Designing a minibinder against a bacterial PIN domain

An aspartate sits in a loop just ahead of a helix on this bacterial PIN domain-containing protein, with nonpolar side chains beside it and several arginines farther out. A 91-residue minibinder faces this surface with two helices. None of the binders here has been made or tested; their structures and binding effects are all predictions.

Target sequence: MTRYVVDAGVVLRLAAEGVVVGGDDELLAPTLVRSQTLSLLHEAVQRGDLTAGEGRERLTAVNAVLQRTRLLGDAVLRRTAWDLATRLGWASTYDAEYLALTRLQGDAFVTLDPELARRAADEVTTAPYEALG

Starting binder: GRLLPGETEEEHKRRLDQNHLERSKRYLNAWFELMEDAIEAKRAGKGPLTEQELREAGEDVEYSLREMKRIHPEEGEEYRRRVEETERRYQ

Predicted structure:
């Protein structure tokens, strides 16, 4: 049983590809991921990458992935993310929430953003997207 | 869920359990720090944690204590006593 922390990009890709995470493995994410996936989908529709209908269908798939994901959004996570972002000199706490969750309850962090993956590897264990399928 | 090269299933389980124990301790230690600040804020007449914030954290506190008890019972019982004392001090 491996607990993977996944960011919004990974959730979107799992939804798009219909990937069901295997076996005893679990997905984790901060509750922030709900707002981030919603915004990214809406932006994709506004750019014309998806029709409005395709966007609604994808949102349904994203919600299904999130229903199988354990979400954390308590004061412990927020405090840990604040302290981590401060130590690393990051202006925003959003990426720090994912790293904080990995430290607090996860085994590995998965992201499709190679810059974030590189920066995260100094702080937490990371895994490639292919580990999820 | 994946074995490392050369790892037996028993070694894999021990490694995952050790990781879970360490993560549970990190969460609880972070919770203790949060609660110490909350206790001091309450004594100073500042806003304490909301009922929802306490309830939300309480679920993950209990989850962490159960994992610790499963993996290392004596340490898990020690952490439970510390959690209970901290909750009393906040009241």
């Amino acid at each position: 049983m491996t607990r993977y922390v996944v960011d919004a990009g990974v959730v979107l890709r799992l939804a798009a590809e219909g990937v069901v995470v295997g076996g005893d493995d679990e997905l984790l994410a901060p509750t922030l991921v709900r707002s981030q996936t919603l915004s990214l989908l809406h932006e994709a529709v506004q750019r014309g990458d998806l029709t409005a209908g395709e966007g609604r269908e994808r949102l349904t798939a994203v919600n299904a992935v999130l229903q199988r994901t354990r979400l954390l959004g308590d004061a412990v996570l927020r405090r840990t993310a604040w302290d981590l972002a401060t130590r690393l000199g990051w202006a925003s706490t959003y990426d720090a929430e994912y790293l904080a969750l990995t430290r607090l309850q996860g085994d590995a962090f998965v992201t499709l953003d190679p810059e974030l993956a590189r920066r995260a590897a100094d702080e937490v264990t990371t895994a490639p997207y292919e580990a999820l399928g | 869920g994946r074995l490392l090269p050369g790892e037996t299933e028993e070694e894999h389980k021990r490694r995952l359990d050790q990781n879970h124990l360490e993560r549970s301790k990190r969460y609880l230690n972070a919770w203790f720090e949060l609660m110490e600040d909350a206790i001091e804020a309450k004594r100073a007449g500042k806003g304490p944690l909301t009922e929802q914030e306490l309830r939300e954290a309480g679920e993950d506190v209990e989850y962490s204590l159960r994992e610790m008890k499963r993996i290392h019972p004596e340490e898990g019982e020690e952490y439970r006593r510390r959690v209970e004392e901290t909750e009393r001090r906040y009241q």

That aspartate is target D74, and the binder's Y27 hydrogen-bonds to it from the first helix. Each variant is compared with the incumbent, the best design so far, and its mutations carry forward only if it takes that place.

1. K69R changes a lysine on the binder's second helix that has no lasting contact with the target. The variant ranks about the same, and the starting design stays. The arginine finds no partner either, so swapping one positive side chain for another probably matters little here.

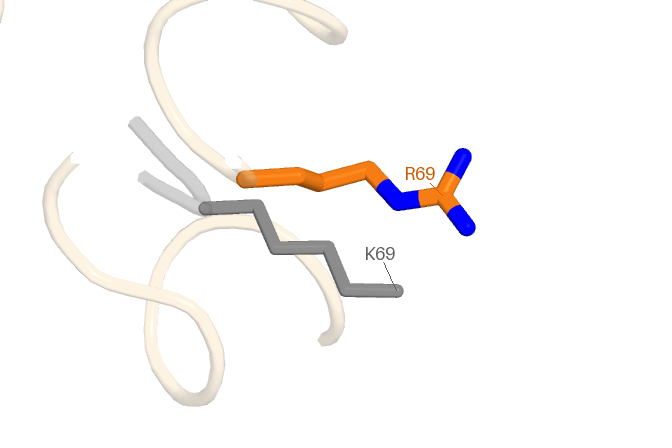
K69R, with no target residue close enough to draw; close-ups show the old side chain in gray, the new one in orange and target residues in blue. These views use one predicted model apiece and draw its polar contacts as dashes; the description keeps to bonds found in a majority of the models.

2. R2L replaces an arginine in the binder's opening loop that hydrogen-bonds to the backbone of target E130. Predicted binding is essentially unchanged, and R2 is kept. Leucine makes no persistent contact, which suggests that this peripheral hydrogen bond is worth little.

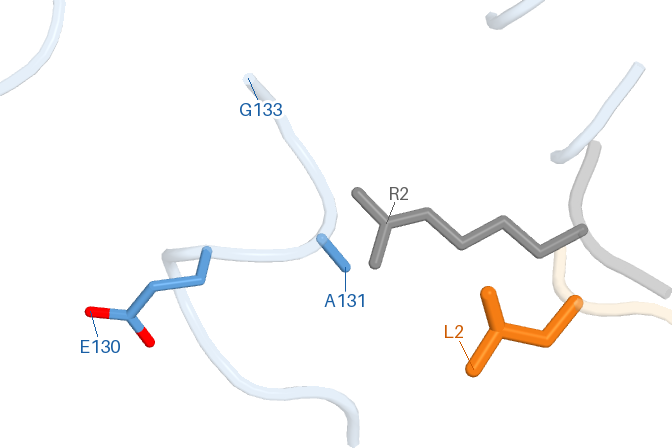
R2L beside target E130, A131 and G133.

3. A57H enlarges a second-helix alanine that just grazes target D74. The mutation is predicted to impair binding and is dropped. Histidine lies against target D74 and A75 and hydrogen-bonds to the A75 backbone. These added contacts do not explain the loss, though the ring may crowd a space better suited to a methyl group.

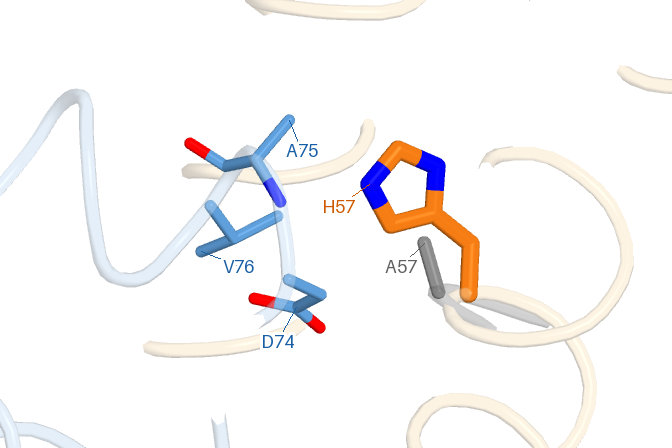
A57H with target D74, A75 and V76.

4. R23K alters a first-helix arginine that hydrogen-bonds to the backbone of target T102 and G106 and rests against Q105 and G106. This variant is predicted to bind far more tightly and becomes the incumbent. Lysine keeps those hydrogen bonds, adds one to the backbone of target R103, and lies along R103, L104 and Q105. Its compact tip probably fits this helix end more easily than the broad guanidinium does.

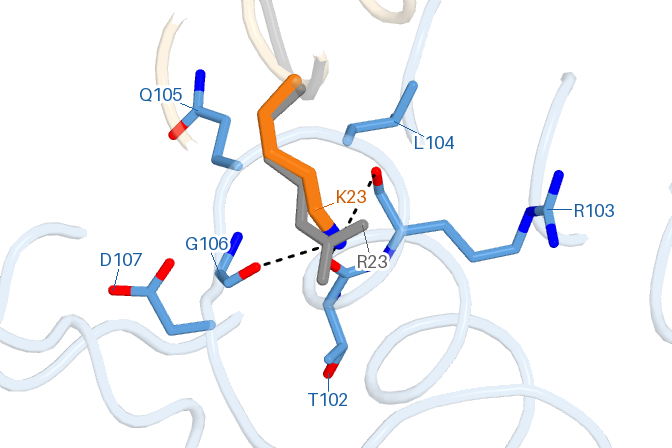
R23K against target T102 through D107.

5. Y63D substitutes a second-helix tyrosine that hydrogen-bonds to target R3 and leans on target R70. It ranks worse, so the tyrosine stays. Aspartate forms a salt bridge with target R70 but gives up the bond to R3. An exposed charge pair apparently cannot replace the ring's reach and surface.

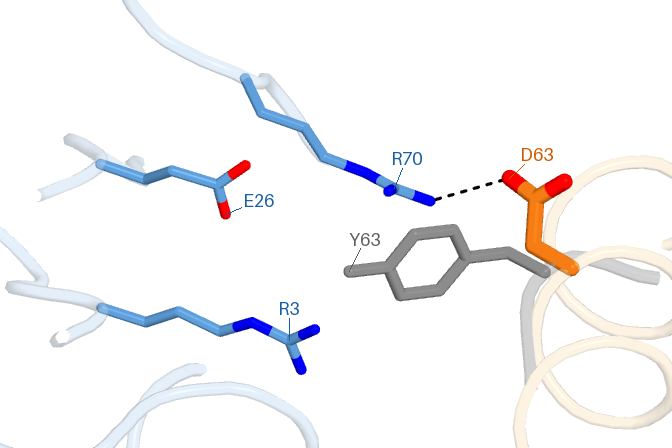
Y63D near target R3, E26 and R70.

6. L34Y exchanges a first-helix leucine lying against target A75 and R79. The score hardly distinguishes the two, and leucine remains. Tyrosine covers the same residues plus target V76, while the binder's K23 and A57 lose contacts. The gains and losses may cancel.

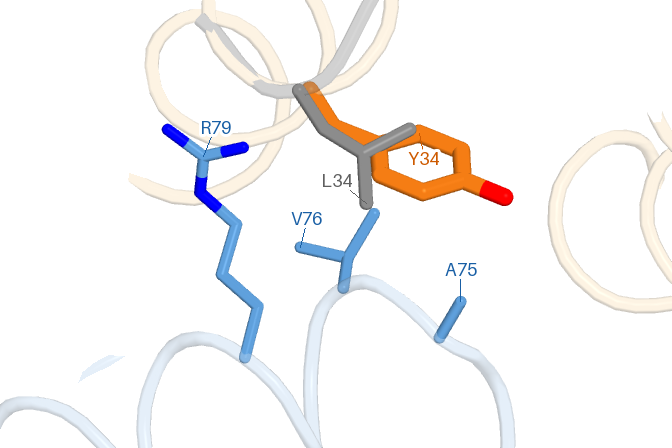
L34Y facing target A75, V76 and R79.

7. S24E puts a charge on the first helix, where serine only brushes target L104. The change is computed to be neutral and is not retained. Glutamate makes a salt bridge with target R3 and a hydrogen bond to Q105, but the binder's Y27 slips off target L104 and K23 no longer rests against target R103. The polar gains seem to be paid for in packing.

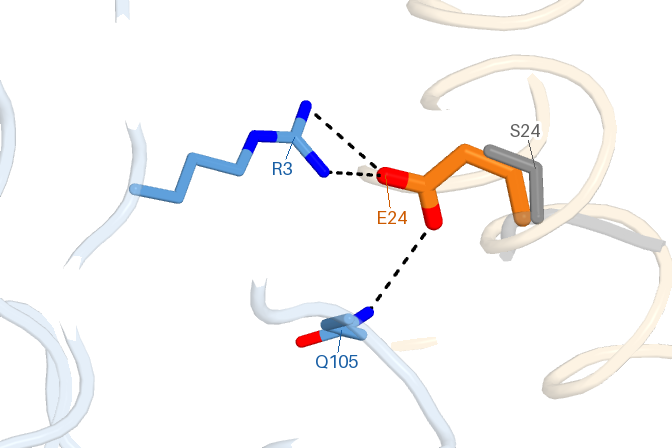
S24E with target R3 and Q105.

8. Y27E replaces the tyrosine that hydrogen-bonds to target D74 and covers V76 and L104. Binding is predicted to be much weaker, and the variant is discarded. Glutamate loses those contacts and brings its negative charge close to D74. Repulsion and the uncovered nonpolar patch probably both contribute.

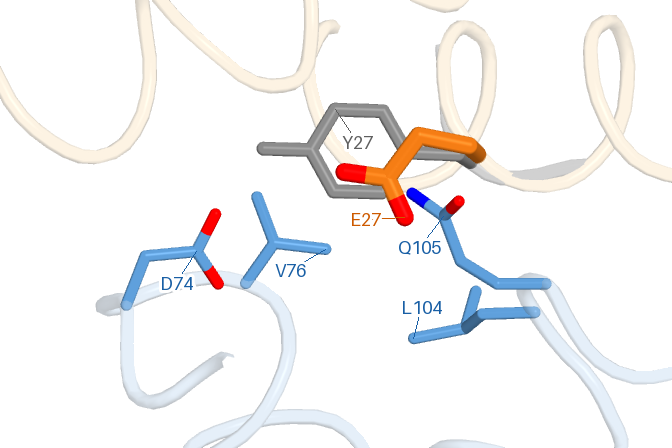
Y27E among target D74, V76, L104 and Q105.

9. Y27P changes the same tyrosine, with its contacts to target D74, V76 and L104. This is computed to be strongly unfavorable, leaving the incumbent in place. The complex cannot be modelled reliably, so no new contacts can be described. Proline lacks both the aromatic ring and the hydroxyl, and it may also distort the first helix.

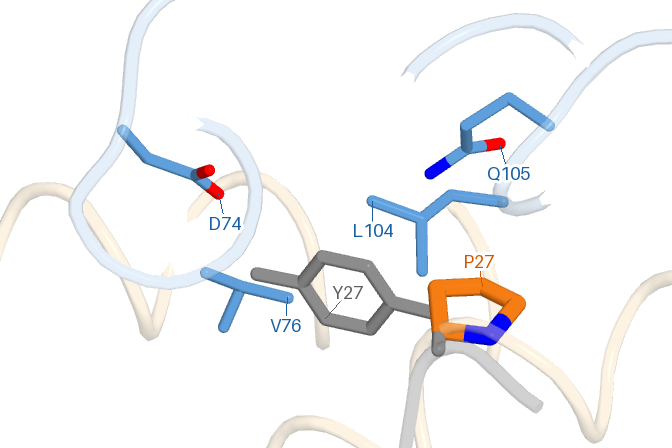
Y27P with target D74, V76, L104 and Q105.

10. Y63E returns to the binder tyrosine that engages target R3 and R70. The variant is inferior by the score and is set aside. Like aspartate, glutamate pairs with target R70 and misses R3, and the binder's K23 and Y27 lose contacts too. Extra length does not rescue the acid, which suggests that the tyrosine itself is what matters.

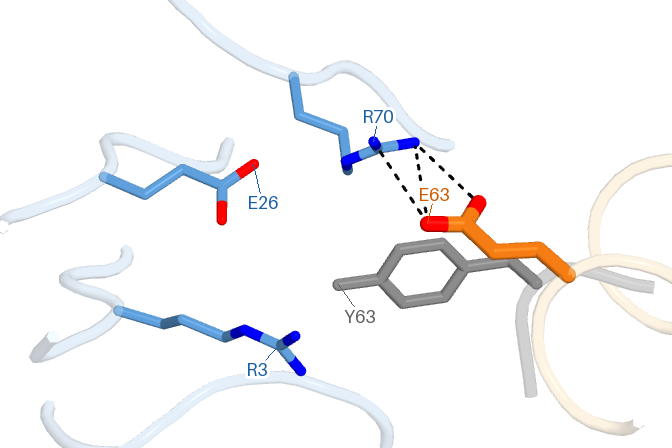
Y63E near target R3, E26 and R70.

11. H12R and K23S arrive together on the first helix. H12 has no regular partner, while K23 hydrogen-bonds to the backbone of target T102, R103 and G106. The pair is predicted to improve binding, and both carry forward. R12 lightly contacts target M1 and T2, and S23 sits against L104 without the lysine's hydrogen bonds. Binder N19 now bonds to the target G106 backbone, and binder Y27 and Y63 settle against target D74 and Q105, respectively. A smaller residue at 23 may let its neighbors approach, but neither mutation can be credited alone.

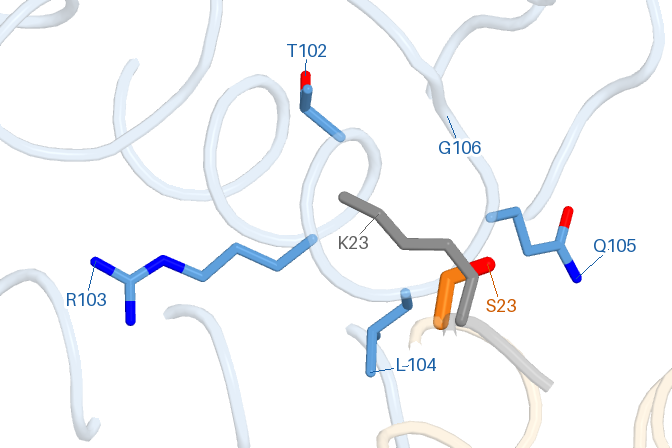
K23S against target T102 through G106.

12. D60N alters a second-helix aspartate that forms a salt bridge with target R70, touches L72, hydrogen-bonds to Q105 and lies near D74. The variant is predicted to bind more tightly and takes over as incumbent. Asparagine keeps the Q105 bond and donates one to D74. Turning a repulsion into a hydrogen bond, at nearly constant size, probably outweighs the lost salt bridge and L72 contact.

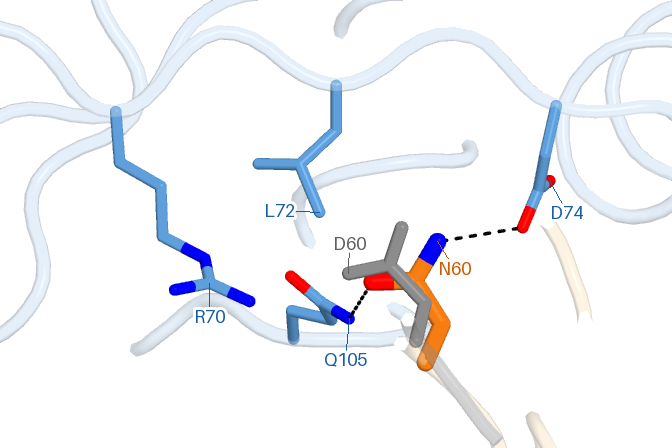
D60N among target R70, L72, D74 and Q105.

13. L16E and D37A change separate parts of the first helix. L16 skims target M1, T2 and D107, and D37 forms a salt bridge with target R79. Together they rank level with the incumbent, and neither is adopted. E16 lies against M1 and hydrogen-bonds to its backbone, while A37 loses touch with the target. Either both changes are minor or one offsets the other.

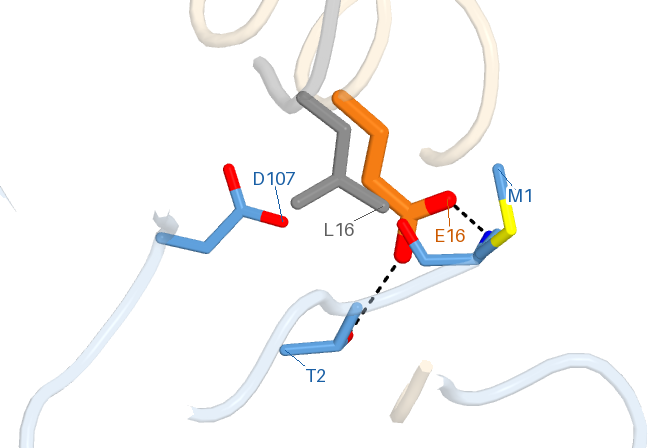
L16E beside target M1, T2 and D107.

14. D37E lengthens the binder aspartate paired with target R79. Predicted binding holds steady, so D37 stays. Glutamate makes the same salt bridge, presumably because the flexible arginine can meet either acid.

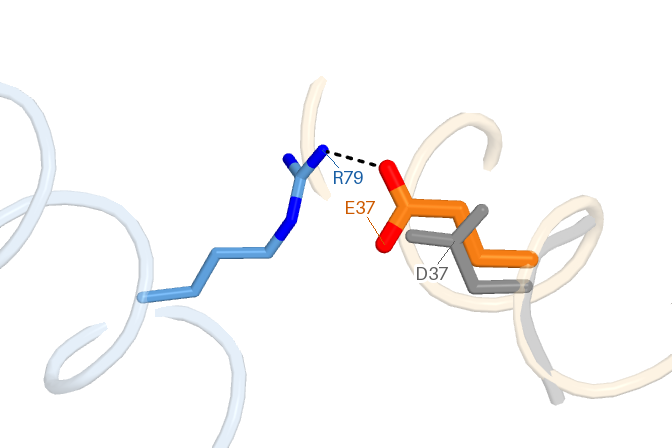
D37E opposite target R79.

15. A30V concerns a first-helix alanine in glancing contact with target V76 and T80. The mutation is computed to be unfavorable and is rejected. Valine presses against target V76 and R79, and binder E33 gains a salt bridge with R79. The contacts alone do not account for the result; a branched side chain may fit this space poorly, and valine favors helices less than alanine does.

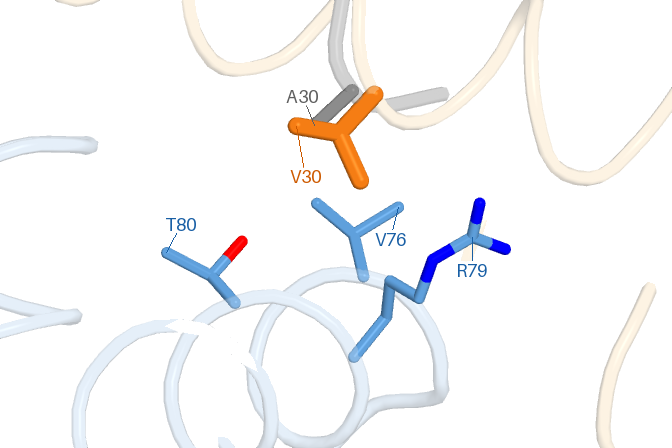
A30V facing target V76, R79 and T80.

16. L34A and L49F are made together. Binder L34 lies against target A75 and R79, whereas L49, in a binder loop, makes no consistent contact. The combination is predicted to bind more weakly and is not kept. A34 retains only R79, and F49 scarcely reaches A75. Lost coverage of A75 is a plausible cause, although the two effects cannot be separated.

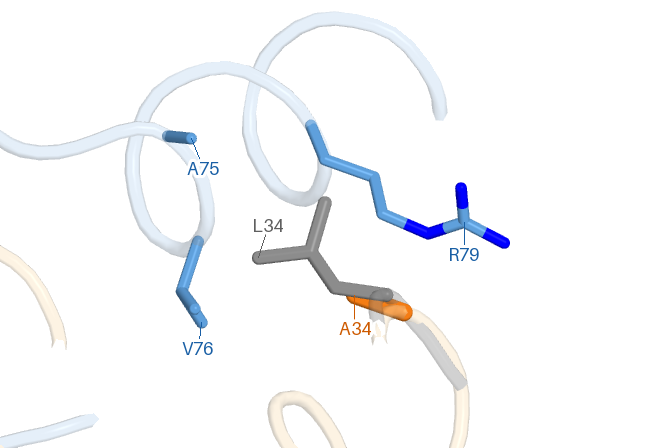
L34A with target A75, V76 and R79.

17. A30F and Y63Q change both helices. A30 grazes target V76 and T80, and Y63 bonds to target R3 while resting against target R70 and Q105. The variant ranks far worse, and the incumbent stands. F30 meets T80, Q63 keeps only a hydrogen bond to target R70, and binder L34 comes away from target R79. Crowding at 30 and loss of the ring at 63 would both fit the earlier variants, but their shares are unknown.

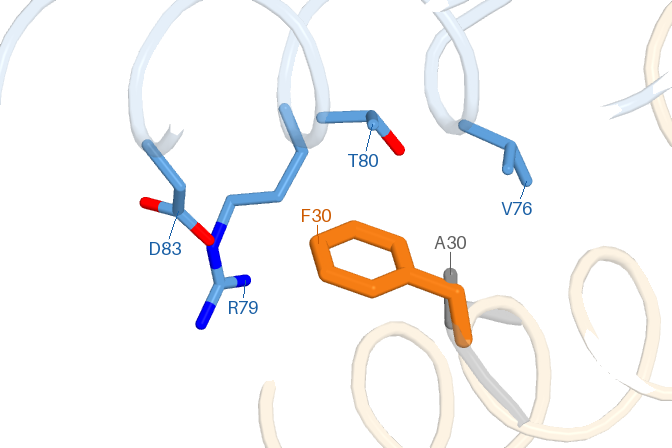
A30F near target V76, R79, T80 and D83.

18. R2S shortens the binder's loop arginine, which now only brushes target Y4 and E130. The ranking is much the same, and the mutation is left out. Serine retains a faint contact with Y4. As with leucine, the position appears to contribute little.

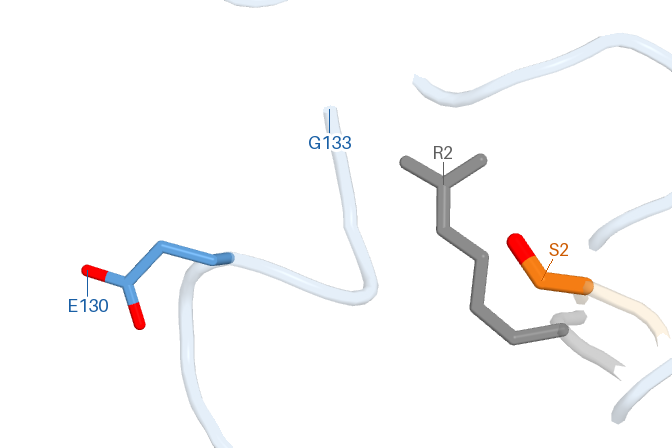
R2S beside target E130 and G133.

19. E33Y replaces a first-helix glutamate at the fringe of target R79. It is predicted neither to help nor to hurt, so E33 remains. Tyrosine makes an equally marginal contact with R79, probably too little for its ring to matter.

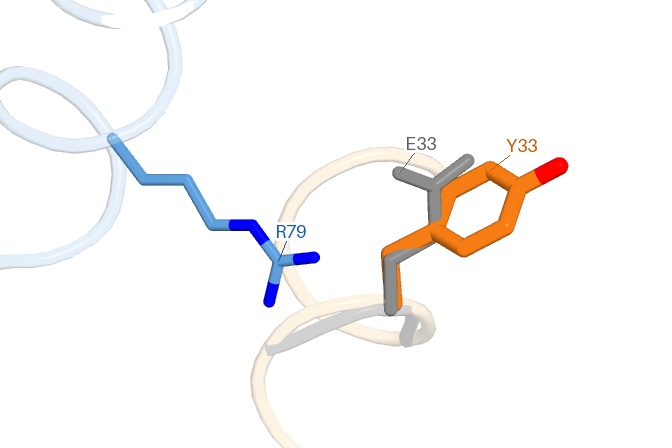
E33Y near target R79.

The best design overall is variant 12, which differs from the start by H12R, R23S (by way of lysine) and D60N. It ranks far better than the starting binder, and its interface is predicted with confidence.

Final binder: GRLLPGETEEERKRRLDQNHLESSKRYLNAWFELMEDAIEAKRAGKGPLTEQELREAGENVEYSLREMKRIHPEEGEEYRRRVEETERRYQ

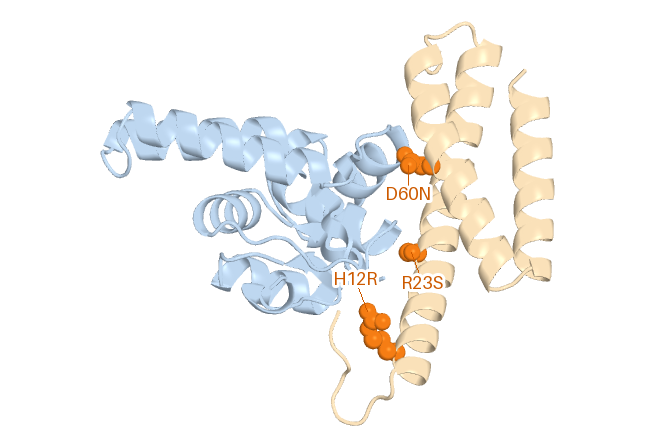
The final complex, with the target in pale blue, the binder in pale orange and the side chains that differ from the start as orange spheres.

The predictions favor a binder organized around target D74 and the nonpolar patch of V76 and L104. Tyrosine at binder position 27 serves both, with a hydroxyl for the aspartate and a ring for the patch. Asparagine at 60 links target D74 and Q105 without bringing a negative charge, and tyrosine at 63 spans target R3, R70 and Q105. At 23, lysine is strongly preferred to arginine, and serine ranks better still when accompanied by R12.

Along the target helix, the models favor alanine at binder positions 30 and 57 and accept leucine or tyrosine at 34. Either acid at 37 pairs with target R79, though that bridge may be dispensable. Binder positions 2, 33 and 69 are indifferent to the substitutions tried.

The changes the predictions disfavor are negative charge beside target D74, proline at 27, an acid in place of Y63, and extra bulk at 30 or 57. On this surface, an added salt bridge or contact is not expected to help unless the central tyrosines and the close fit around them are preserved.